Changing a Nanobody Against a Response Regulatory Domain-Containing Protein

The target is the response regulatory domain-containing protein from Bacteria, possibly one domain of a longer chain.

Target sequence: MPGKILVVDDDPDILDAISMILESQGYTVATARDGIEGLATLKAENPDLMILDLMMPKMDGFAVCKELQDPRWAKYKDIPILILTSVREEASRRRYELETGLELDVDDYVEKPMSPDVLLERVGILIKKRKH

Starting nanobody, numbered sequentially along the chain shown: QVQLVESGGGLVQAGGSLRLSCAASGRTDDNVGMGWFRQAPGKEREFVAAINLYLDSTYYADSVKGRFTISRDNAKNTVYLQMNSLKPEDTAVYYCAALSKISWFFSESDVAYWGQGTQVTVSS

Computed backbone of the complex, before any changes:
């Protein structure tokens, strides 16, 4: 059974493209356009994976990651997070560590642009990992 | 346009408490948070506390965690800062802020509207 994936990104063209790629493999896709909508949709849809952009209006992806560490979100903490963003991974992790003293606690980090094959491979790994 | 009016500042002895209030009026459709910044003489304005208006999540600077509590009254469109166990280093002008963005790293660039500020002075 393929699963349900939530994609959170403020760019509708990115949402459409990623949705088409994932749906071609039988995944059900829910979408959100900022971090506030993303967290509301996470509760409403209870997905098997969240793909999360970092740079968004209203609430950025870093703030979403911090929010999910709060005990109020414990029911959802086992849902894997794949960061998909144009922000370089080294810079994001360094800044997060300097500001918080903590590591950015996400399951994978993929930089845009990426090929559909790379996206599907990384998603498949995380979906299998959770089901075990 | 949003107007922010602070109240509750004053002079207090170290170890004491104060409660600041910030009443917001006007159209706040783009605001996702409200919070407090402070500026001590000769220093840059720094983040103190914020509340997410959609999630009610609260955020605090390390220097005030455990001593300050931010809260709000939805019916009155008002945000409060309860300041306990006050220290002389808490002396500053406290500014209410309406936030257009919730980010991990609160800065003045996230602020859409500022209040006029209220003075808090903590004497030893």
């Amino acid at each position: 059974m393929p699963g349900k994936i939530l994609v959170v990104d403020d760019d509708p063209d990115i949402l459409d493209a990623i949705s088409m790629i994932l749906e071609s493999q039988g995944y059900t896709v829910a979408t959100a356009r900022d971090g506030i909508e993303g967290l509301a949709t996470l509760k409403a849809e209870n997905p098997d994976l969240m793909i999360l952009d970092l740079m968004m209006p209203k609430m950025d992806g870093f703030a979403v990651c911090k929010e999910l560490q709060d005990p109020r979100w414990a029911k959802y903490k086992d849902i894997p997070i794949l960061i998909l963003t144009s922000v370089r991974e080294e810079a994001s992790r360094r800044r997060y560590e300097l500001e918080t003293g903590l590591e950015l606690d996400v399951d994978d980090y993929v930089e845009k642009p990426m090929s559909p094959d790379v996206l599907l491979e990384r998603v498949g790994i995380l979906i299998k990992k959770r089901k075990h | 346009q949003v107007q922010l009016v602070e109240s509750g500042g004053g002079l207090v002895q170290a170890g004491g408490s104060l409660r600041l209030s910030c009443a917001a009026s006007g159209r706040t459709d783009d605001n996702v948070g409200m919070g407090w910044f402070r500026q001590a003489p000769g220093k840059e304005r720094e983040f103190v506390a914020a509340i997410n208006l959609y999630l009610d999540s609260t955020y605090y600077a390390d220097s005030v965690k455990g001593r300050f509590t931010i809260s709000r009254d939805n019916a009155k469109n008002t945000v409060y800062l309860q300041m306990n166990s006050l220290k002389p280093e808490d002396t500053a002008v406290y500014y209410c802020a309406a936030l257009s963005k919730i980010s991990w790293f609160f800065s003045e660039s996230d602020v859409a509207y500022w209040g006029q500020g209220t003075q808090v002075t903590v004497s030893s």

Both the structures and the effects described here are computed, not measured: they are what a structure prediction model leads us to expect, and real binding may differ.

Q: In the first round, the reference is the starting nanobody. What happens with K101→S and I102→S, two neighbours in CDR3?

A: The modelled interface deteriorates sharply, so the reference stays. In the reference, K101 lies against target K58 and D60, while I102 pairs backbone to backbone with the same two residues and rests its side chain on target M59. With both serines, the model finds no dependable placement. Serine is probably too small and polar to replace isoleucine's greasy contact with M59.

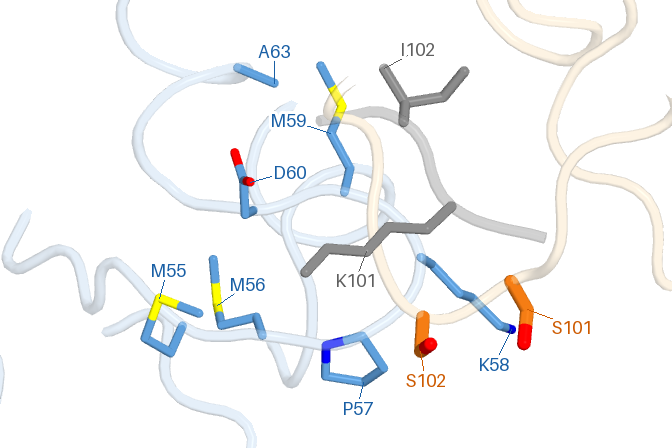
Close-up of K101→S and I102→S laid onto the earlier pose, with the old side chains gray, the new ones orange and target residues including K58, M59 and D60 blue. Dashes in these pictures mark polar contacts in a single prediction; some don't hold up in repeat predictions, and the text doesn't count them.

Q: What do L55→R in CDR2 and S100→D in CDR3 do together?

A: They are predicted to impair binding severely, and neither is kept. L55 sits against target M59 and E67, and its backbone hydrogen-bonds to target R72; S100 only grazes target K58. The pair leaves no trustworthy pose. A likely factor is arginine's charge, a poor substitute for leucine's greasy surface beside M59, though D100 may share the blame.

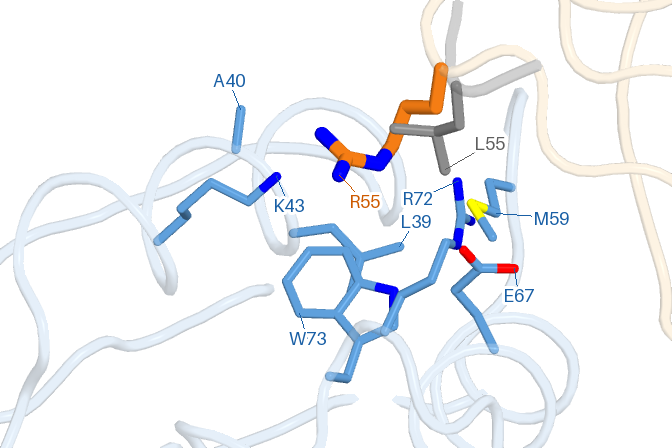
Close-up of L55→R, with target residues including M59, E67 and R72.

Q: How does the CDR3 pair S103→Y and F105→V fare?

A: It underperforms in silico by a wide margin, and the reference is unchanged. S103 makes only slight contact with target D60 and A63, while F105 lies across target R95 and E99. Neither new residue has a reliable predicted position. Valine is smaller than phenylalanine and may cover less of R95 and E99, but the bulky Y103 cannot be ruled out as the cause.

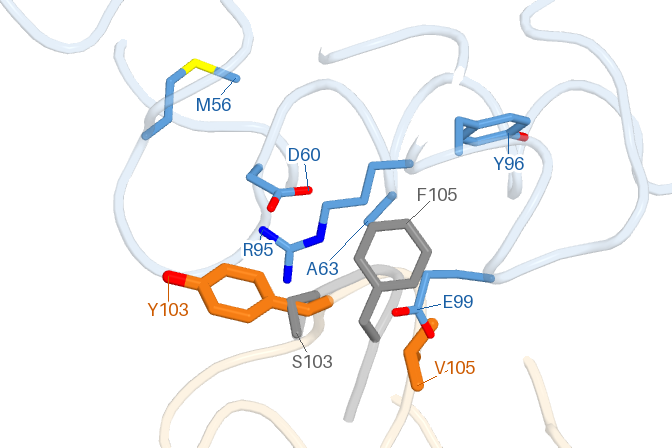
Close-up of S103→Y and F105→V, with target residues including D60, A63, R95 and E99.

Q: What follows from Y54→N in CDR2 with I102→N in CDR3?

A: The modelled interface deteriorates greatly, and both mutations are dropped. Y54 covers target I36, and I102 combines its backbone pairing to target K58 and D60 with side-chain contact on M59. The model cannot settle the variant at the site. Asparagine is polar at both positions, which probably suits I36 and M59 poorly; the round does not separate the two losses.

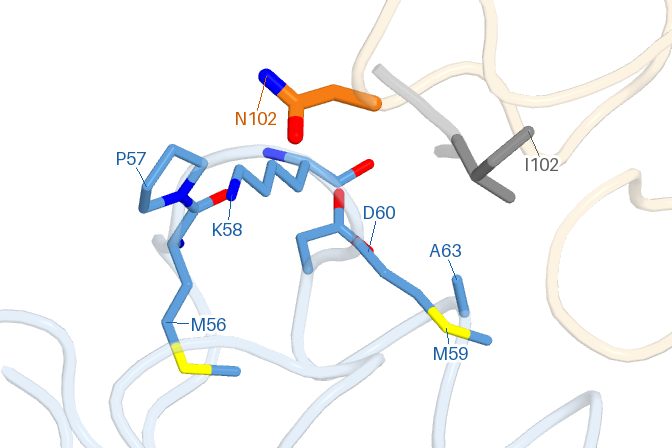
Close-up of I102→N, with target residues including K58, M59 and D60.

Q: What do S103→K and W104→L, side by side in CDR3, change?

A: This pair is predicted to improve binding, and it becomes the new reference. L104 keeps W104's contacts with target F62, K66, Y96, E99 and T100 and adds A63, while K103 still only brushes D60 and A63. Elsewhere, K101's side chain gains a hydrogen bond to the backbone of target M56 but no longer rests on D60, and V32 loses I36. Leucine's compact, greasy side chain may suit the patch around F62 and A63, although K103 could also contribute.

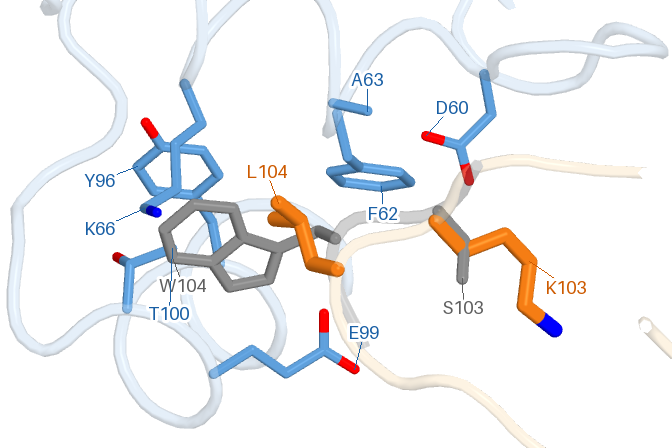
Close-up of S103→K and W104→L, with target residues including D60, F62, A63, Y96 and E99.

Q: How do L55→Y and S57→W, both in CDR2, perform?

A: Far below the reference in silico, so L55 and S57 remain. L55 touches target M59 and E67, with a backbone hydrogen bond to R72, and S57 hydrogen-bonds to E67 and R72. No well-defined pose survives the change. Tryptophan is much larger than serine and probably crowds this polar spot, but Y55 arrives with it.

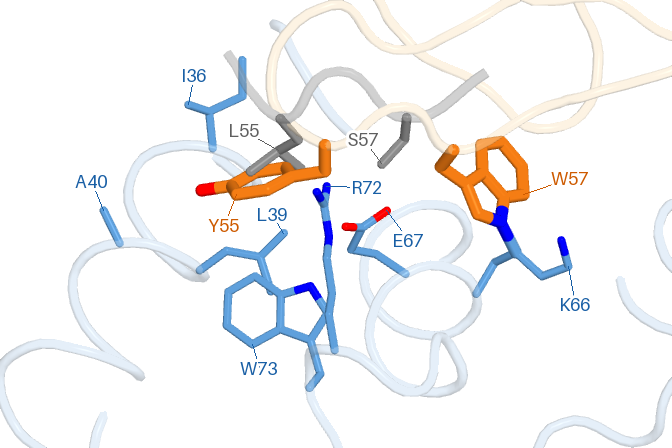
Close-up of L55→Y and S57→W, with target residues including E67 and R72.

Q: What is the effect of V32→M in CDR1 with S100→A in CDR3?

A: The pair is predicted to impair binding, plainly but not drastically, and the reference stands. M32 still rests on target K58, as V32 does, and A100 touches K58 as lightly as S100. The contacts are unchanged, so they do not explain the result.

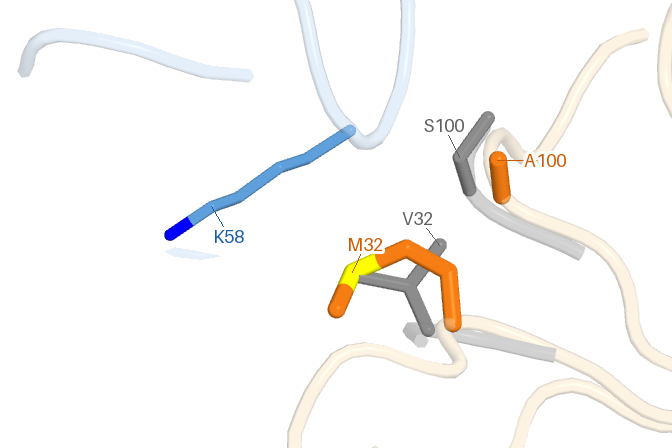
Close-up of V32→M and S100→A, with target residue K58.

Q: What do L55→R in CDR2 and F105→N in CDR3 do?

A: The modelled interface deteriorates badly, and the pair is not adopted. The reference has L55 against target M59 and E67, with its backbone bonded to R72, and F105 against E99. The variant has no dependable placement. R55 has now failed with two different partners, consistent with a charged side chain being unwelcome beside M59, yet N105 might be at fault here.

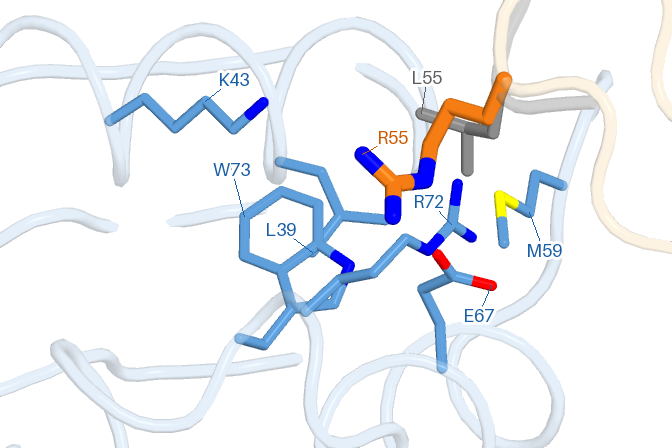
Close-up of L55→R laid onto the earlier pose, with target residues including M59, E67 and R72.

Q: What about V32→D in CDR1 with L104→Y in CDR3?

A: These mutations underperform heavily in silico, and V32 and L104 stay. V32 sits on target K58; L104 reaches F62, A63, K66, Y96, E99 and T100. Once both change, the model is unsure where the binder goes. Tyrosine's polar hydroxyl may fit less well than leucine near F62 and A63, but D32 is an equally open suspect.

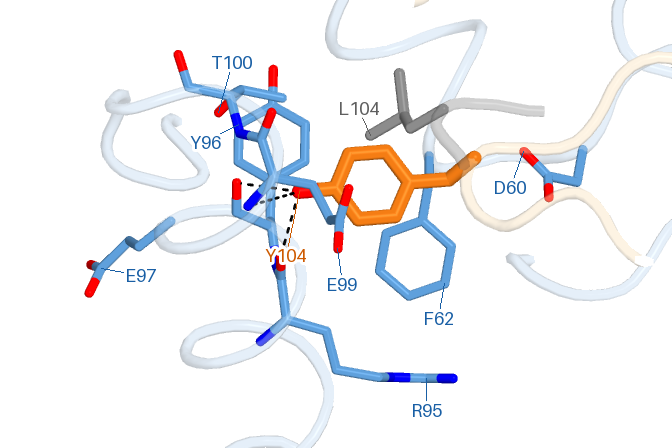
Close-up of L104→Y, with target residues including F62, Y96, E99 and T100.

Q: Does the interface respond to Y54→F in CDR2 with K101→S in CDR3?

A: It is predicted to hold about level, so the reference is retained. F54 still covers target I36. S101 keeps contact with K58 but loses K101's hydrogen bond to the backbone of M56. V32 regains I36, while L104 gives up A63. Phenylalanine keeps tyrosine's aromatic ring, which probably preserves the contact with I36.

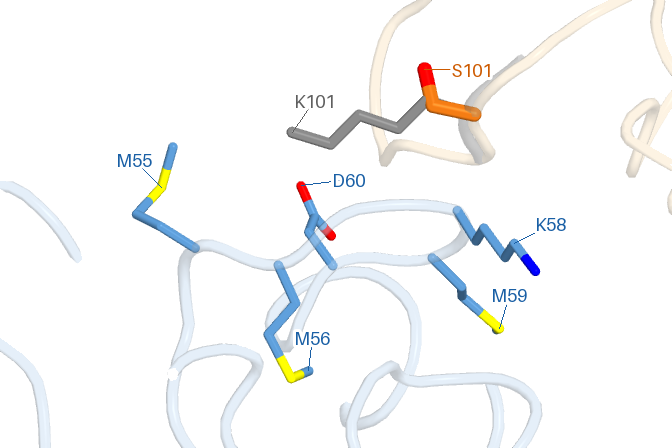
Close-up of K101→S, with target residues including M56 and K58.

Q: What happens with V32→A in CDR1 and N52→A in CDR2?

A: Binding is predicted to suffer severely, and neither alanine is carried forward. V32 lies on target K58, and N52 has slight contact with I36 and M59. The altered pair yields no reliable pose. Alanine is smaller than either original residue and probably fills less space, but the round cannot say which loss matters more.

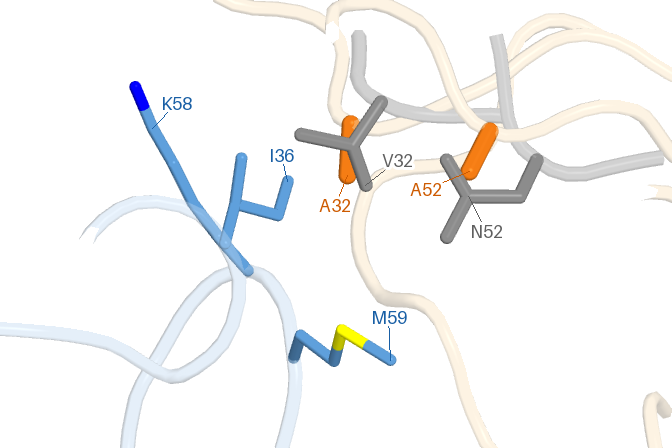
Close-up of V32→A and N52→A, with target residues I36, K58 and M59.

Q: How does Y54→K in CDR2 do alongside S100→A in CDR3?

A: The modelled interface deteriorates drastically, leaving the reference in place. K54 still rests on target I36, and A100 still grazes K58, so the listed contacts show no loss. A charged lysine is probably a poorer neighbour for greasy I36 than an aromatic ring, though A100 may contribute.

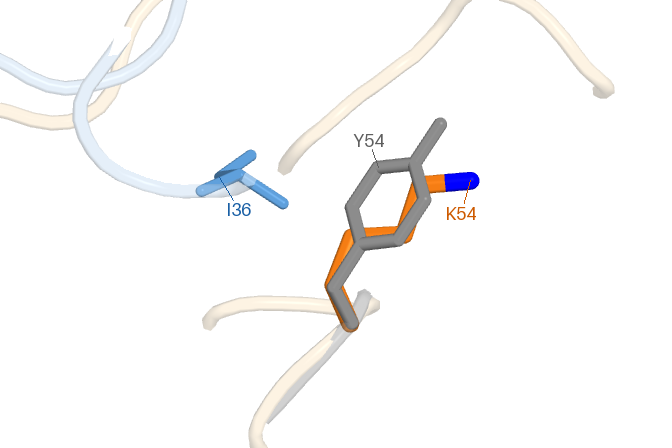
Close-up of Y54→K, with target residue I36.

Q: What do the CDR3 neighbours S100→E and K101→L do?

A: They outperform the reference in silico and replace it. E100 touches target K58 only lightly, as S100 did. L101 gives up K101's hydrogen bond to the backbone of M56, but now lies against P57 and M59 as well as K58. That wider greasy contact is a plausible reason for the gain, with E100's share unknown.

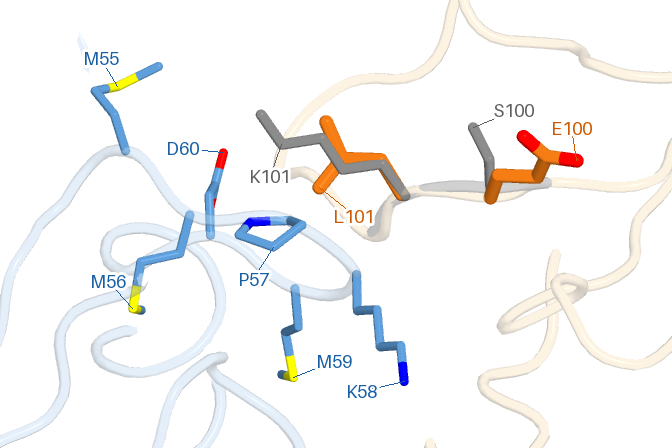
Close-up of S100→E and K101→L, with target residues including P57, K58 and M59.

Q: What is the result of L101→H and I102→L in CDR3?

A: A severe predicted loss of binding; the reference keeps L101 and I102. L101 rests on target P57, K58 and M59, while I102 pairs by backbone with K58 and D60 and touches M59. The pair has no settled position in the model. Histidine is more polar than leucine and may suit P57 and M59 less well, but L102 could be responsible even though it remains greasy.

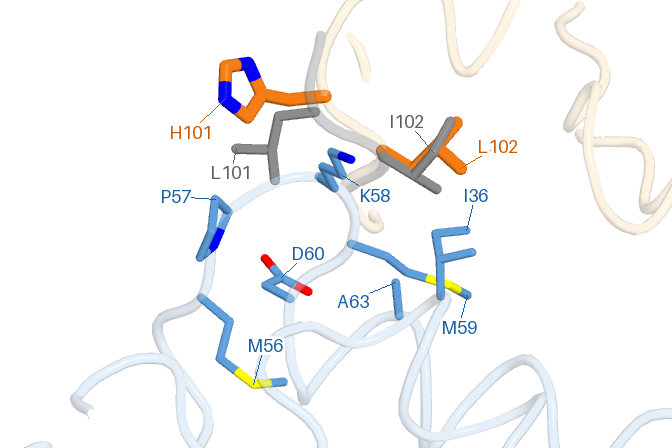
Close-up of L101→H and I102→L, with target residues including P57, K58, M59 and D60.

Q: How do I102→N and K103→Q, also in CDR3, compare?

A: They fall far short of the reference in silico and are set aside. I102 supplies the backbone pairing to target K58 and D60 and a side-chain contact with M59; K103 has light contact with D60 and A63. The variant's pose is not dependable. Polar N102 probably makes a weak replacement against M59, while Q103 also removes a positive charge near D60.

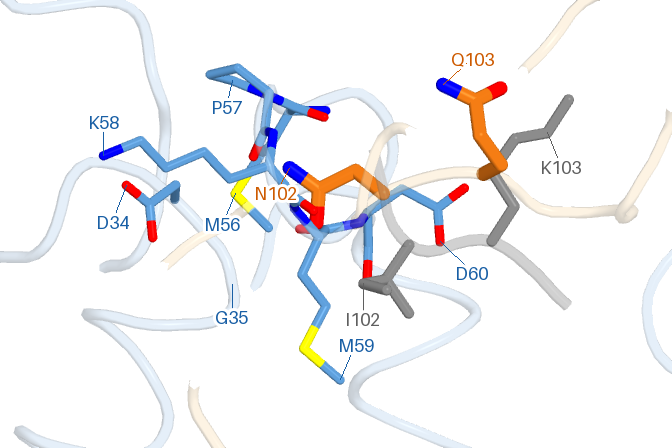
Close-up of I102→N and K103→Q laid onto the earlier pose, with target residues including K58, M59 and D60.

Q: What do N52→K in CDR2 and L101→W in CDR3 bring?

A: The modelled interface deteriorates profoundly, so both mutations are left out. N52 skims target M59, and L101 lies on P57, K58 and M59. The model loses a clear placement. Tryptophan may be too bulky where leucine fits, but K52 adds a charge at the same time, so the cause stays open.

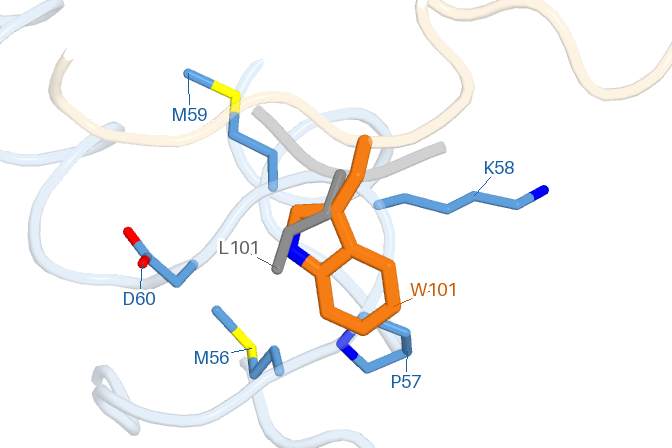
Close-up of L101→W, with target residues including P57, K58 and M59.

Q: What changes with F105→M and F106→P at neighbouring CDR3 positions?

A: The pair is predicted to improve binding and becomes the reference. M105 still rests on target E99, and position 106 has no lasting target contact before or after. K103 gains contact with D60, while L104 loses T100. These small shifts do not clearly explain the gain, and the two mutations cannot be credited separately.

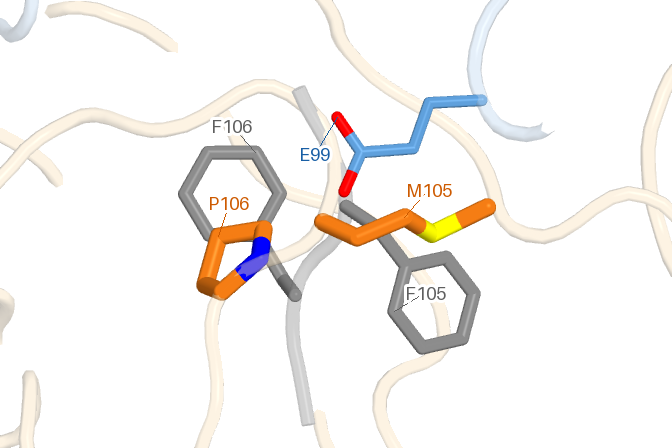
Close-up of F105→M and F106→P, with target residue E99.

Q: How do L55→I and S57→N in CDR2 behave?

A: They greatly impair predicted binding, and the reference is kept. I55 retains E67 and the backbone hydrogen bond to R72 but loses M59. N57 still hydrogen-bonds to E67 and now rests on it, but loses S57's bond to R72. L104 regains T100, while K103 leaves D60 and moves away from the like charge of R95. The lost contacts with M59 and R72 probably outweigh the gains.

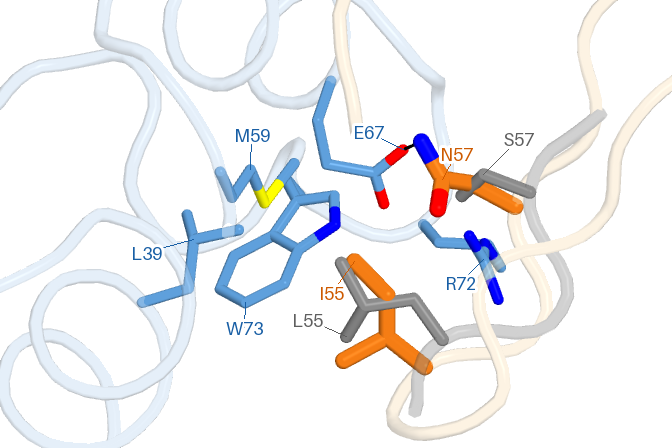
Close-up of L55→I and S57→N, with target residues including M59, E67 and R72.

The last reference is the overall best, predicted to be far better than the start. It carries S100→E, K101→L, S103→K, W104→L, F105→M and F106→P.

Final nanobody: QVQLVESGGGLVQAGGSLRLSCAASGRTDDNVGMGWFRQAPGKEREFVAAINLYLDSTYYADSVKGRFTISRDNAKNTVYLQMNSLKPEDTAVYYCAALELIKLMPSESDVAYWGQGTQVTVSS

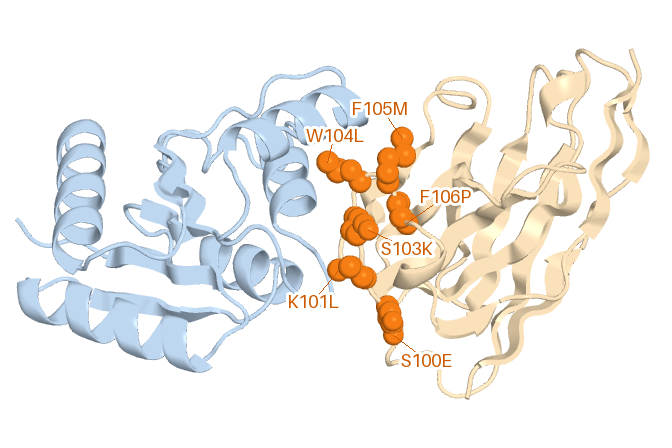
The whole final complex, with the target pale blue, the binder pale orange and the side chains that differ from the start shown as orange spheres.

Q: What does this target want from a binder?

A: The predictions favor a greasy CDR3 centre. Leucine at 101 lies over target P57, K58 and M59, and leucine at 104 covers F62, A63, K66, Y96 and E99. Isoleucine at 102 looks hard to replace: serine, asparagine and even leucine all accompany severe losses, though always with a second mutation.

In CDR2, the predictions favor leucine at 55 for M59 and E67, and serine at 57 for hydrogen bonds to E67 and R72; every tested change there comes with a severe loss. At 54, an aromatic ring suits I36, with tyrosine and phenylalanine about level in the pairings tried. Valine at 32 and asparagine at 52 are also best left alone.

At the CDR3 edges, glutamate at 100, lysine at 103 and methionine at 105 belong to improved pairs, so their separate worth is uncertain. What the predictions advise against is charge at 54 or 55, polar residues at 102, and bulky tryptophan at 57 or 101, with the caution that each was tested alongside another mutation.